Interviewer: The target is a DUF4097 family beta strand repeat protein from a Pseudonocardiales bacterium, possibly just one domain of it. How can a small helical binder grip loops that mix greasy, polar and charged side chains?

The target sequence: MRPLSVTALRVVLLTTSTLAIAGCGTRIGTTTAQNSYTITEPVTSLRIDNPVGNTEIEATDTNTVSVAEQLRYTGEPPQTRSPVSGGRLSLSYICPGILDVNSCSVTYVLKVPRRLAVQIDGKVGVTTLTGLAGPLTLTSSTGDIDATGLTSAMVTARAEAGTITLGFTAPPTTVDAQAQVGSVTVRLPAGTAYAVDAGSQVGSADVTLQRDPGSLHRVTAHSQVGSVRVENG

The starting binder, 74 residues long: SSRKTLKKLALLAIQYVKKGLSDEEIEEKTGELLVLVIKNEEDFEMFVEILKEEADEETAERIVRIAKKVLERN

The predicted pose of the binder on its target:
Amino acid sequence: MRPLSVTALRVVLLTTSTLAIAGCGTRIGTTTAQNSYTITEPVTSLRIDNPVGNTEIEATDTNTVSVAEQLRYTGEPPQTRSPVSGGRLSLSYICPGILDVNSCSVTYVLKVPRRLAVQIDGKVGVTTLTGLAGPLTLTSSTGDIDATGLTSAMVTARAEAGTITLGFTAPPTTVDAQAQVGSVTVRLPAGTAYAVDAGSQVGSADVTLQRDPGSLHRVTAHSQVGSVRVENG
Amino acid sequence: SSRKTLKKLALLAIQYVKKGLSDEEIEEKTGELLVLVIKNEEDFEMFVEILKEEADEETAERIVRIAKKVLERN
Repeated sequence: MRPLSVTALRVVLLTTSTLAIAGCGTRIGTTTAQNSYTITEPVTSLRIDNPVGNTEIEATDTNTVSVAEQLRYTGEPPQTRSPVSGGRLSLSYICPGILDVNSCSVTYVLKVPRRLAVQIDGKVGVTTLTGLAGPLTLTSSTGDIDATGLTSAMVTARAEAGTITLGFTAPPTTVDAQAQVGSVTVRLPAGTAYAVDAGSQVGSADVTLQRDPGSLHRVTAHSQVGSVRVENG
Repeated sequence: SSRKTLKKLALLAIQYVKKGLSDEEIEEKTGELLVLVIKNEEDFEMFVEILKEEADEETAERIVRIAKKVLERN
């Protein structure tokens, strides 16, 4: 329990699943558990560091952040932290021991205020965002980034190996999407012309929406190996 | 780890070889991912299988050597 005036109402629902050997397809000794809590202190920005696991964020019209942590581990559970300082909520965890015997991962499932600024640093796993309106900075090492229903003015997405899909419902000001190995798709509202810088070193780049090099709506989409699409939709 | 995740890591390592990075540079860029993604012998065998499917023998063997070095240290 955190002792600070920053208010984190934490409801812990611990579900321990020890799967029987006859259960087929599951590892012996794998435990799953879920922690759920609500951040009621005002939050204007969110940082998530997720080394192994998925991150799912859905925008809401409320002023609170709802966090569900889905833990999966053998041996000791992940040690999660969720401090709030200066209006910034930071989610991270440590897996106990070097190479916890088999696996240690966290899937974050959040519901957040629509205008929250979000930074996600992932290593292994899928990042899925829906309906956000604040600035986004999304990085992944191996895993897909899928952010849709966006009204954000500024989005940066980088993946080492994975597919980046960004879908906007209002014209952004700045989009920068880059992959080393993987496809990049940026979908933007029709009725606006965009300044587009799109390319692929090994693969194709297709821009099928209205372009205007002088537009204040700038879209950069690149991949080293893979396809790039910038389109209405 | 899933085959899909192992494939992404394999393709990334292959790309670094094609870009001309040294063994030390590839080790630095992929080492943490190798440890996080390859958790057991089954994962490693699948990683090697994917490398052989996606790269020539020399490239695959080189990446296997780098992976073994990293995994043996951890």

Designer: It has to cover the greasy patches while giving nearby polar groups partners to replace water. All structures and binding effects here come from computation, not measurement. Each trial alters the best design so far, which we call the template.

Interviewer: The first trial is T5S/K8T/E32Y. Binder T5 grazes target V124 and T142. K8 rests against target T142, A161 and G162 and forms a salt bridge with D144, while E32 forms one with target K123. Is this bad news for predicted binding?

Designer: Yes, very bad news, with no reliable placement of the binder. Removing both salt bridges may contribute, but no single change can be blamed.

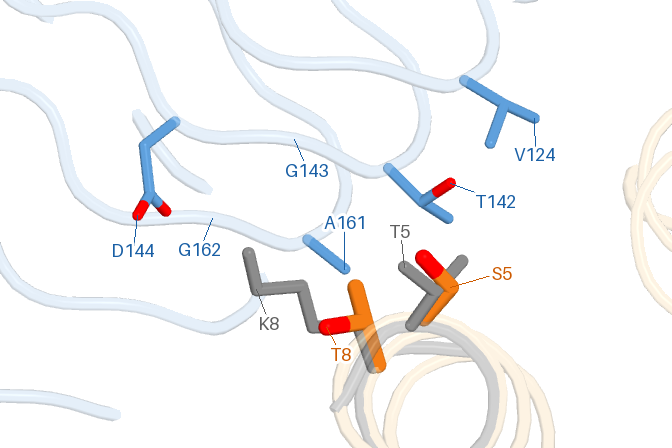
K8T and T5S overlaid on the earlier pose near target T142 and D144, with old side chains gray, new ones orange and target residues blue. The close-ups each come from a single predicted structure, whose polar contacts are dashed; the description keeps to bonds found in a majority of the models.

Interviewer: In K19Y/E32R/L36I, binder K19 starts out hydrogen bonded to target Q180, E32 paired with K123, and L36 against V52, K123 and V124. Is the modelled association less stable?

Designer: No, stability is about the same, and the template stays. The binder sits differently, though: Y19 meets target N54 and V126, R32 hydrogen bonds to S227, and I36 touches V225. The new contacts may offset the old, so this says little about the original site.

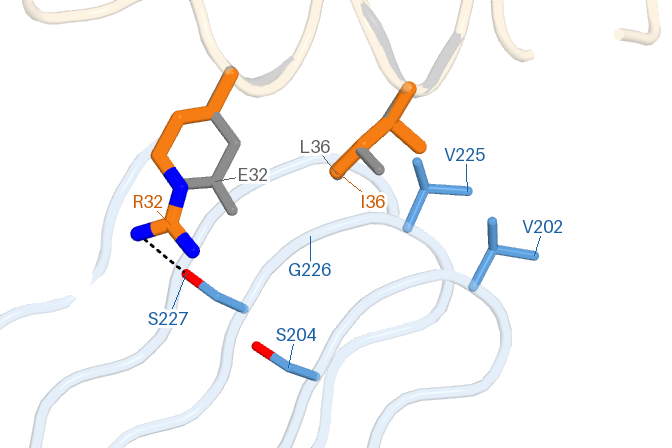
L36I and E32R near target V225 and S227, with the old binder overlaid on the new pose.

Interviewer: Binder V37, on the second helix, lies against target V124. Is V37Y a predicted upgrade or downgrade?

Designer: A large downgrade, with no convincing bound arrangement. Tyrosine is probably too bulky for a spot where two valines meet.

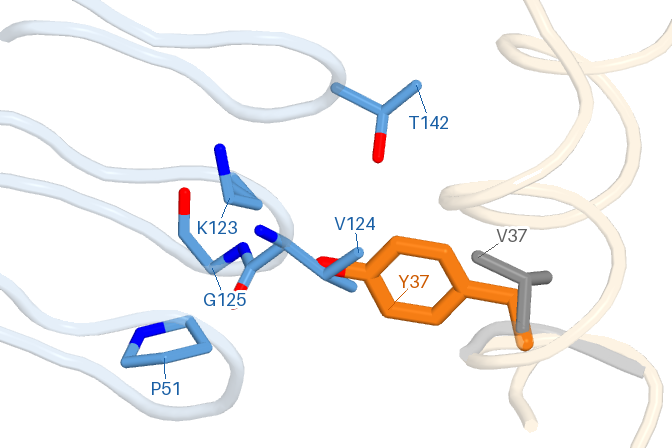
V37Y overlaid on the earlier pose near target V124.

Interviewer: Binder Y16, on the first helix, only brushes target E160. How does computed binding shift with Y16M, if at all?

Designer: It shifts downward, and the binder's position becomes uncertain. So light a contact doesn't explain that, though the ring might help support the binder's own fold.

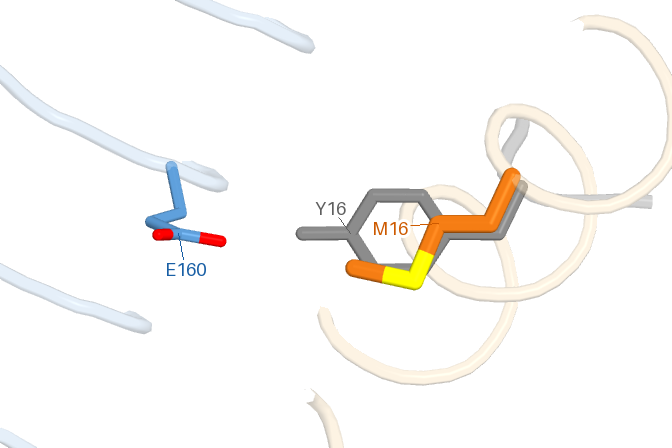
Y16M beside target E160.

Interviewer: Next is K8Q/L11Q/L33V. Binder K8 pairs with target D144, L11 touches V181, and L33 touches S141. Is that bad news for predicted binding?

Designer: No, it's good news, and this becomes the template. Q8 hydrogen bonds to target D144 and the G143 backbone, and touches A161. Q11 still meets V181, while V33 just skims V124, S141 and T142. Binder K4 now bridges to D144, so the acid may be better served by two partners, although the credit belongs to the whole set.

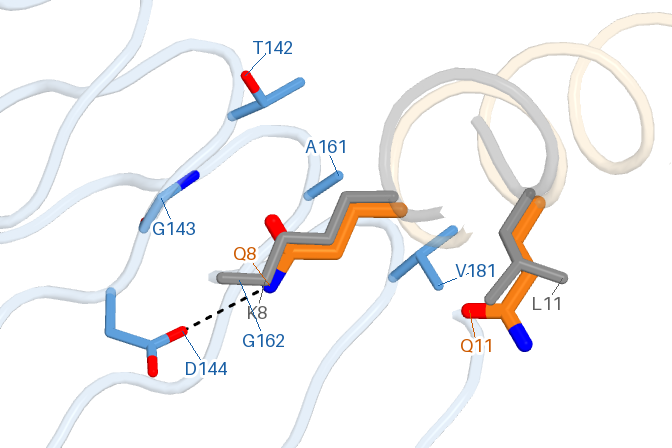
K8Q and L11Q near target G143, D144, A161 and V181.

Interviewer: Binder Q15 now lies against target V181 and V225. Does Q15F make the modelled association less stable?

Designer: No, it becomes more stable, and F15 is carried forward. The ring keeps both valines and also reaches target Q180 and Q224. A broad nonpolar face probably covers these neighbouring loops better than a polar amide can.

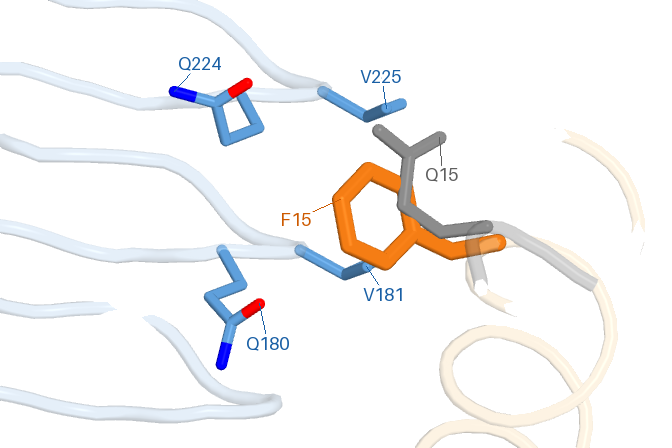
Q15F among target Q180, V181, Q224 and V225.

Interviewer: One helical turn away, binder L12 leans on target E160. Is L12F an upgrade or a downgrade in the predictions?

Designer: A large downgrade. F12 still touches E160, and binder Y16 even gains a hydrogen bond to that glutamate, so the contacts don't account for the loss. The rigid ring may simply fit less well than leucine.

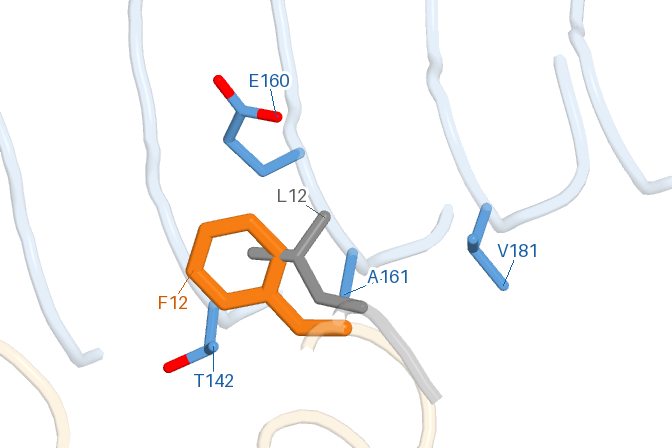
L12F near target T142, E160 and A161.

Interviewer: Then comes T5E/Y16I/V33A. Binder T5 and V33 lightly touch the target around V124 and T142, and in this template Y16 hydrogen bonds to target Q180. Which way does computed binding shift?

Designer: Sharply downward, with no dependable pose. Isoleucine cannot make that hydrogen bond, and replacing Y16 was unfavorable before, but the other two changes could matter as well.

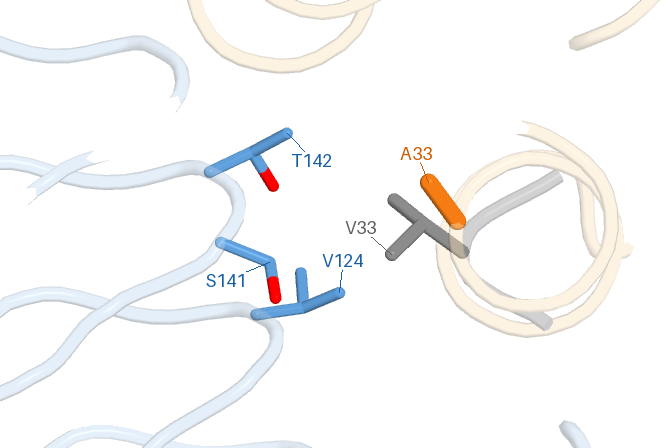
V33A overlaid on the earlier pose near target V124, S141 and T142.

Interviewer: Consider L12F/V35Q/I38M. Binder L12 touches target E160, while V35 and I38, at the end of the second helix and just beyond, make backbone hydrogen bonds with target N102. Bad news for predicted binding?

Designer: Yes, very bad. F12 stays on E160, but Q35 and M38 have no lasting target contact. Binder K39 leaves N102, and L36 trades V124 for P51. New contacts from binder Q8 to T142 and Y16 to E160 evidently don't compensate. Since L12F alone does comparable harm, the cost of the other changes is unclear.

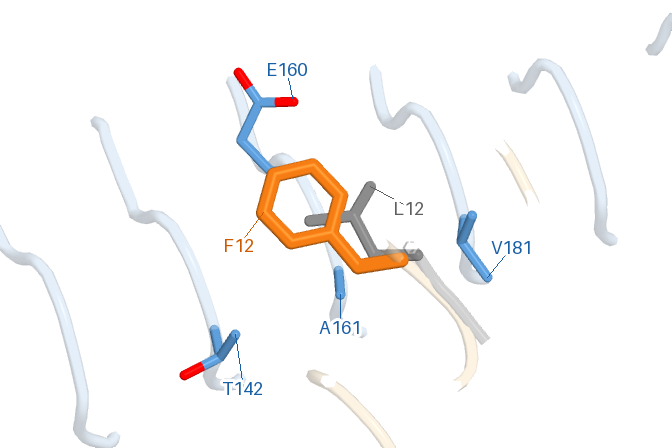
L12F near target E160, A161 and V181.

Interviewer: With L12K/V35S/V37L, the original binder residues contact target E160, N102 and V124, respectively. Is the modelled association less stable?

Designer: Yes, it is less stable. K12 forms a salt bridge with target E160, hydrogen bonds to T142 and touches A161, and L37 keeps V124. However, S35 lets go of N102, and binder F15 loses Q180. Those losses may outweigh the salt bridge, which also carries the cost of stripping water from two charges.

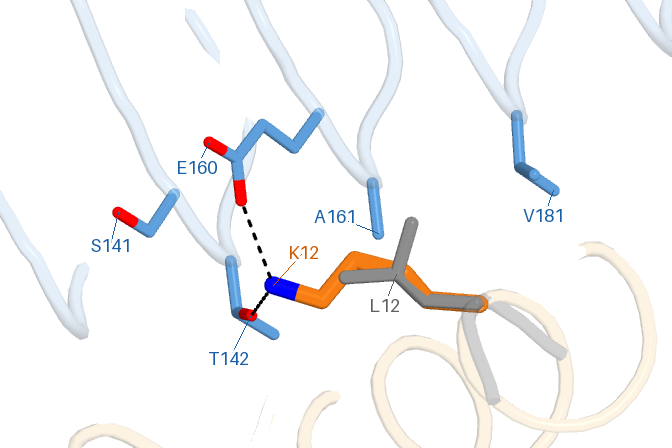
L12K near target T142, E160 and A161.

Interviewer: What about L9K/L12E/V37F? Binder L9 grazes target T142, L12 meets E160, and V37 meets V124. A predicted upgrade or downgrade?

Designer: A large downgrade, leaving no trustworthy pose. E12 would put an acid beside the target's E160, and F37 recalls the bulk of tyrosine there. Either is a plausible cause, and L9K can't be judged separately.

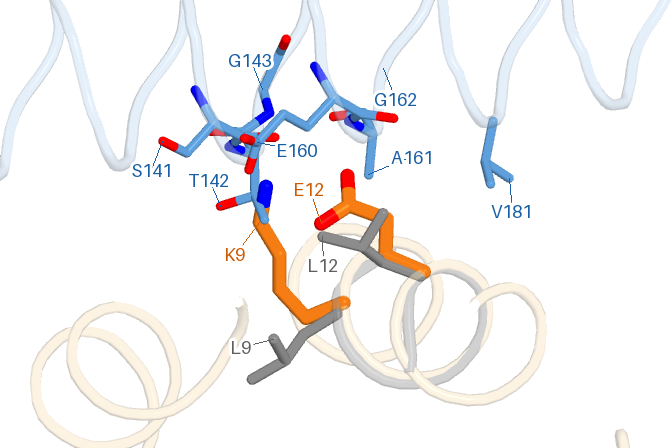
L12E and L9K overlaid on the earlier pose near target T142 and E160.

Interviewer: Take L9E alone, replacing that leucine at the edge of target T142. How does computed binding shift?

Designer: Upward, and E9 joins the template. It hydrogen bonds to T142, and binder L12 gains contact with A161, although Q8 loses its bond to the G143 backbone and K39 leaves N102. A carboxylate probably suits the threonine's hydroxyl better than a loosely placed leucine does.

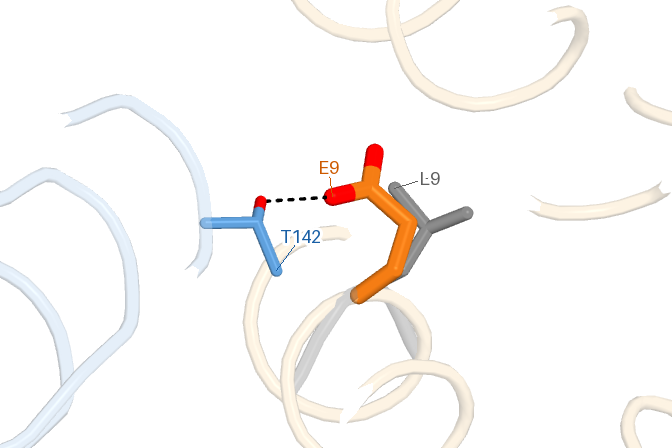
L9E beside target T142.

Interviewer: Binder F15 spans target Q180, V181, Q224 and V225. Is F15E bad news for predicted binding?

Designer: Yes, very bad. E15 keeps the valines but loses both glutamines, even as binder K39 returns to N102. Less coverage and a charge against greasy side chains probably both hurt.

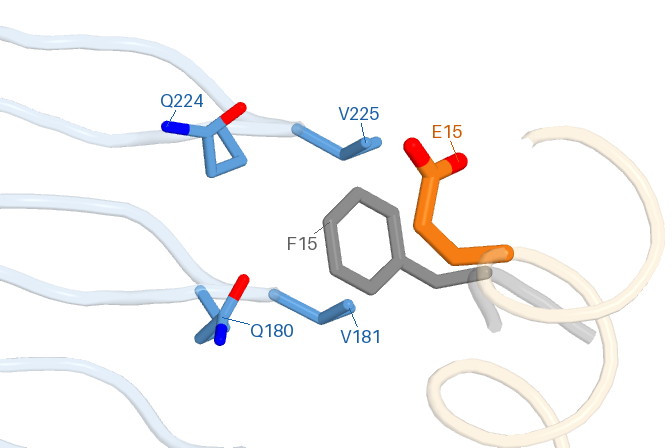
F15E among target Q180, V181, Q224 and V225.

Interviewer: F15I puts a branched nonpolar side chain in place of the ring on that same patch. Is the modelled association less stable?

Designer: Yes, much less. I15 also reaches only target V181 and V225, though binder Q11 picks up a contact with V181. Being hydrophobic apparently isn't enough without the ring's reach.

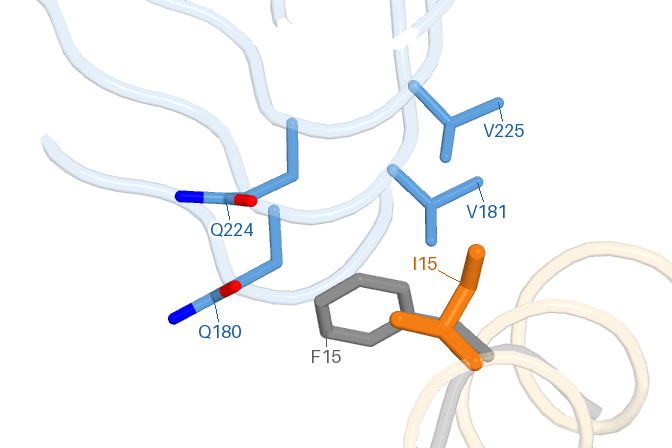
F15I among target Q180, V181, Q224 and V225.

Interviewer: And F15V, with a smaller side chain facing those valines and glutamines: a predicted upgrade or downgrade?

Designer: A downgrade, though a milder one. V15 again touches only the target's valines, while binder Q11 and L12 both gain V181 and K39 regains N102. Those neighbours may partly make up for the missing ring.

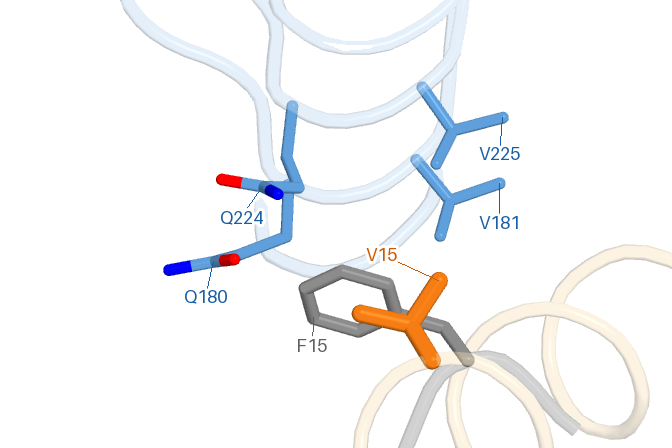
F15V among target Q180, V181, Q224 and V225.

Interviewer: Binder Q8 hydrogen bonds to target D144 and touches A161. How does computed binding shift with Q8R?

Designer: Downward, even though R8 forms a salt bridge with D144 and touches A161 and G162. The contacts alone don't explain it. Binder K4 already pairs with that acid in the template, so another positive charge may add more burden than benefit.

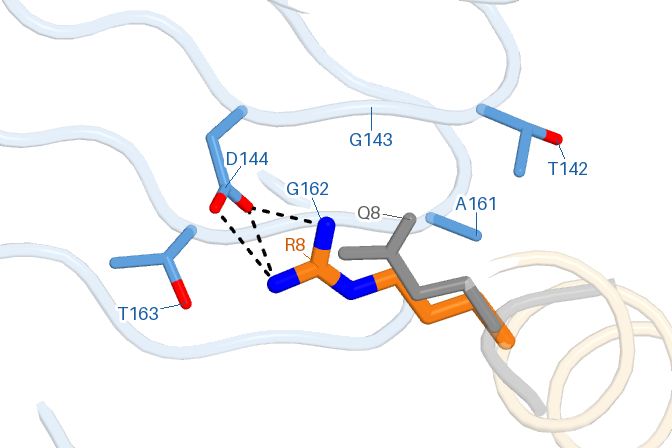
Q8R near target D144, A161 and G162.

Interviewer: Binder V33 makes only glancing contact with target V124, S141 and T142. Is V33Y bad news for predicted binding?

Designer: Yes, very bad. Y33 lies against target K123 and S141 and hydrogen bonds to S141, so missing contacts aren't the explanation. Accommodating the ring may disturb the fit nearby.

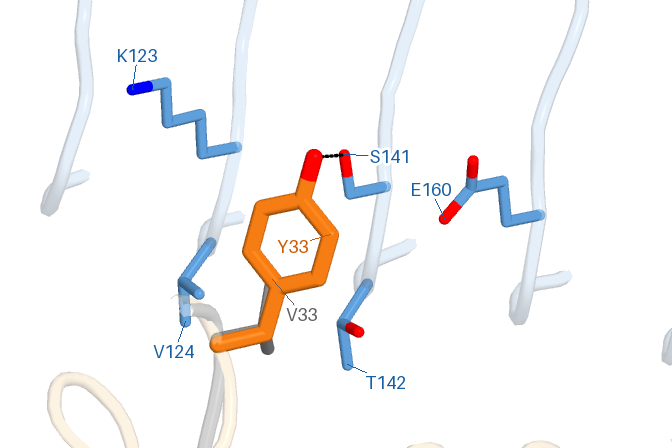
V33Y near target K123, V124 and S141.

Interviewer: Which design comes out best overall?

Designer: The one carrying K8Q/L9E/L11Q/Q15F/L33V. Its predicted binding is far better than the starting design's, and its interface is modelled with confidence.

Its sequence: SSRKTLKQEAQLAIFYVKKGLSDEEIEEKTGEVLVLVIKNEEDFEMFVEILKEEADEETAERIVRIAKKVLERN

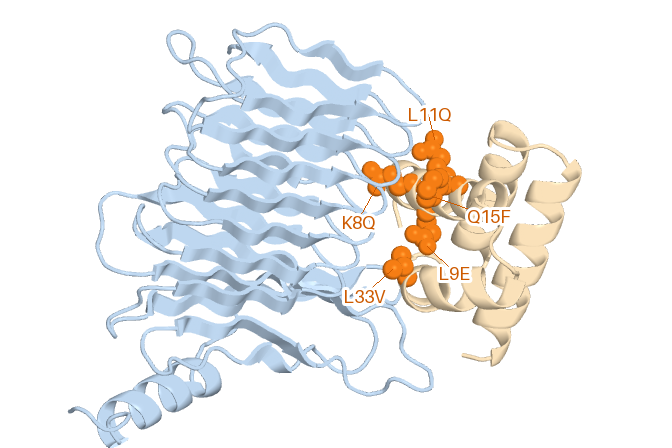
The final complex, with the target pale blue, the binder pale orange and side chains that differ from the start as orange spheres.

Interviewer: What does this target want from a binder?

Designer: On the binder's first helix, the predictions favor phenylalanine at 15, spanning target Q180, V181, Q224 and V225. Beside it they favor polar partners: E9 for target T142, Y16 for Q180, and neutral Q8 with positive K4 for D144. Leucine remains the preferred residue at 12, against target E160 and A161.

On the second helix, binder L36 and V37 provide nonpolar cover around target V124, and E32 pairs with K123, although L36 and E32 were never changed alone. Position 33 appears to suit a modest side chain such as valine.

The predictions argue against aromatic bulk at binder positions 12, 33 and 37, an acid or a smaller aliphatic residue at 15, arginine at 8, and giving up Y16. An extra salt bridge or hydrogen bond seems to help only when the side chain making it also fits its surroundings.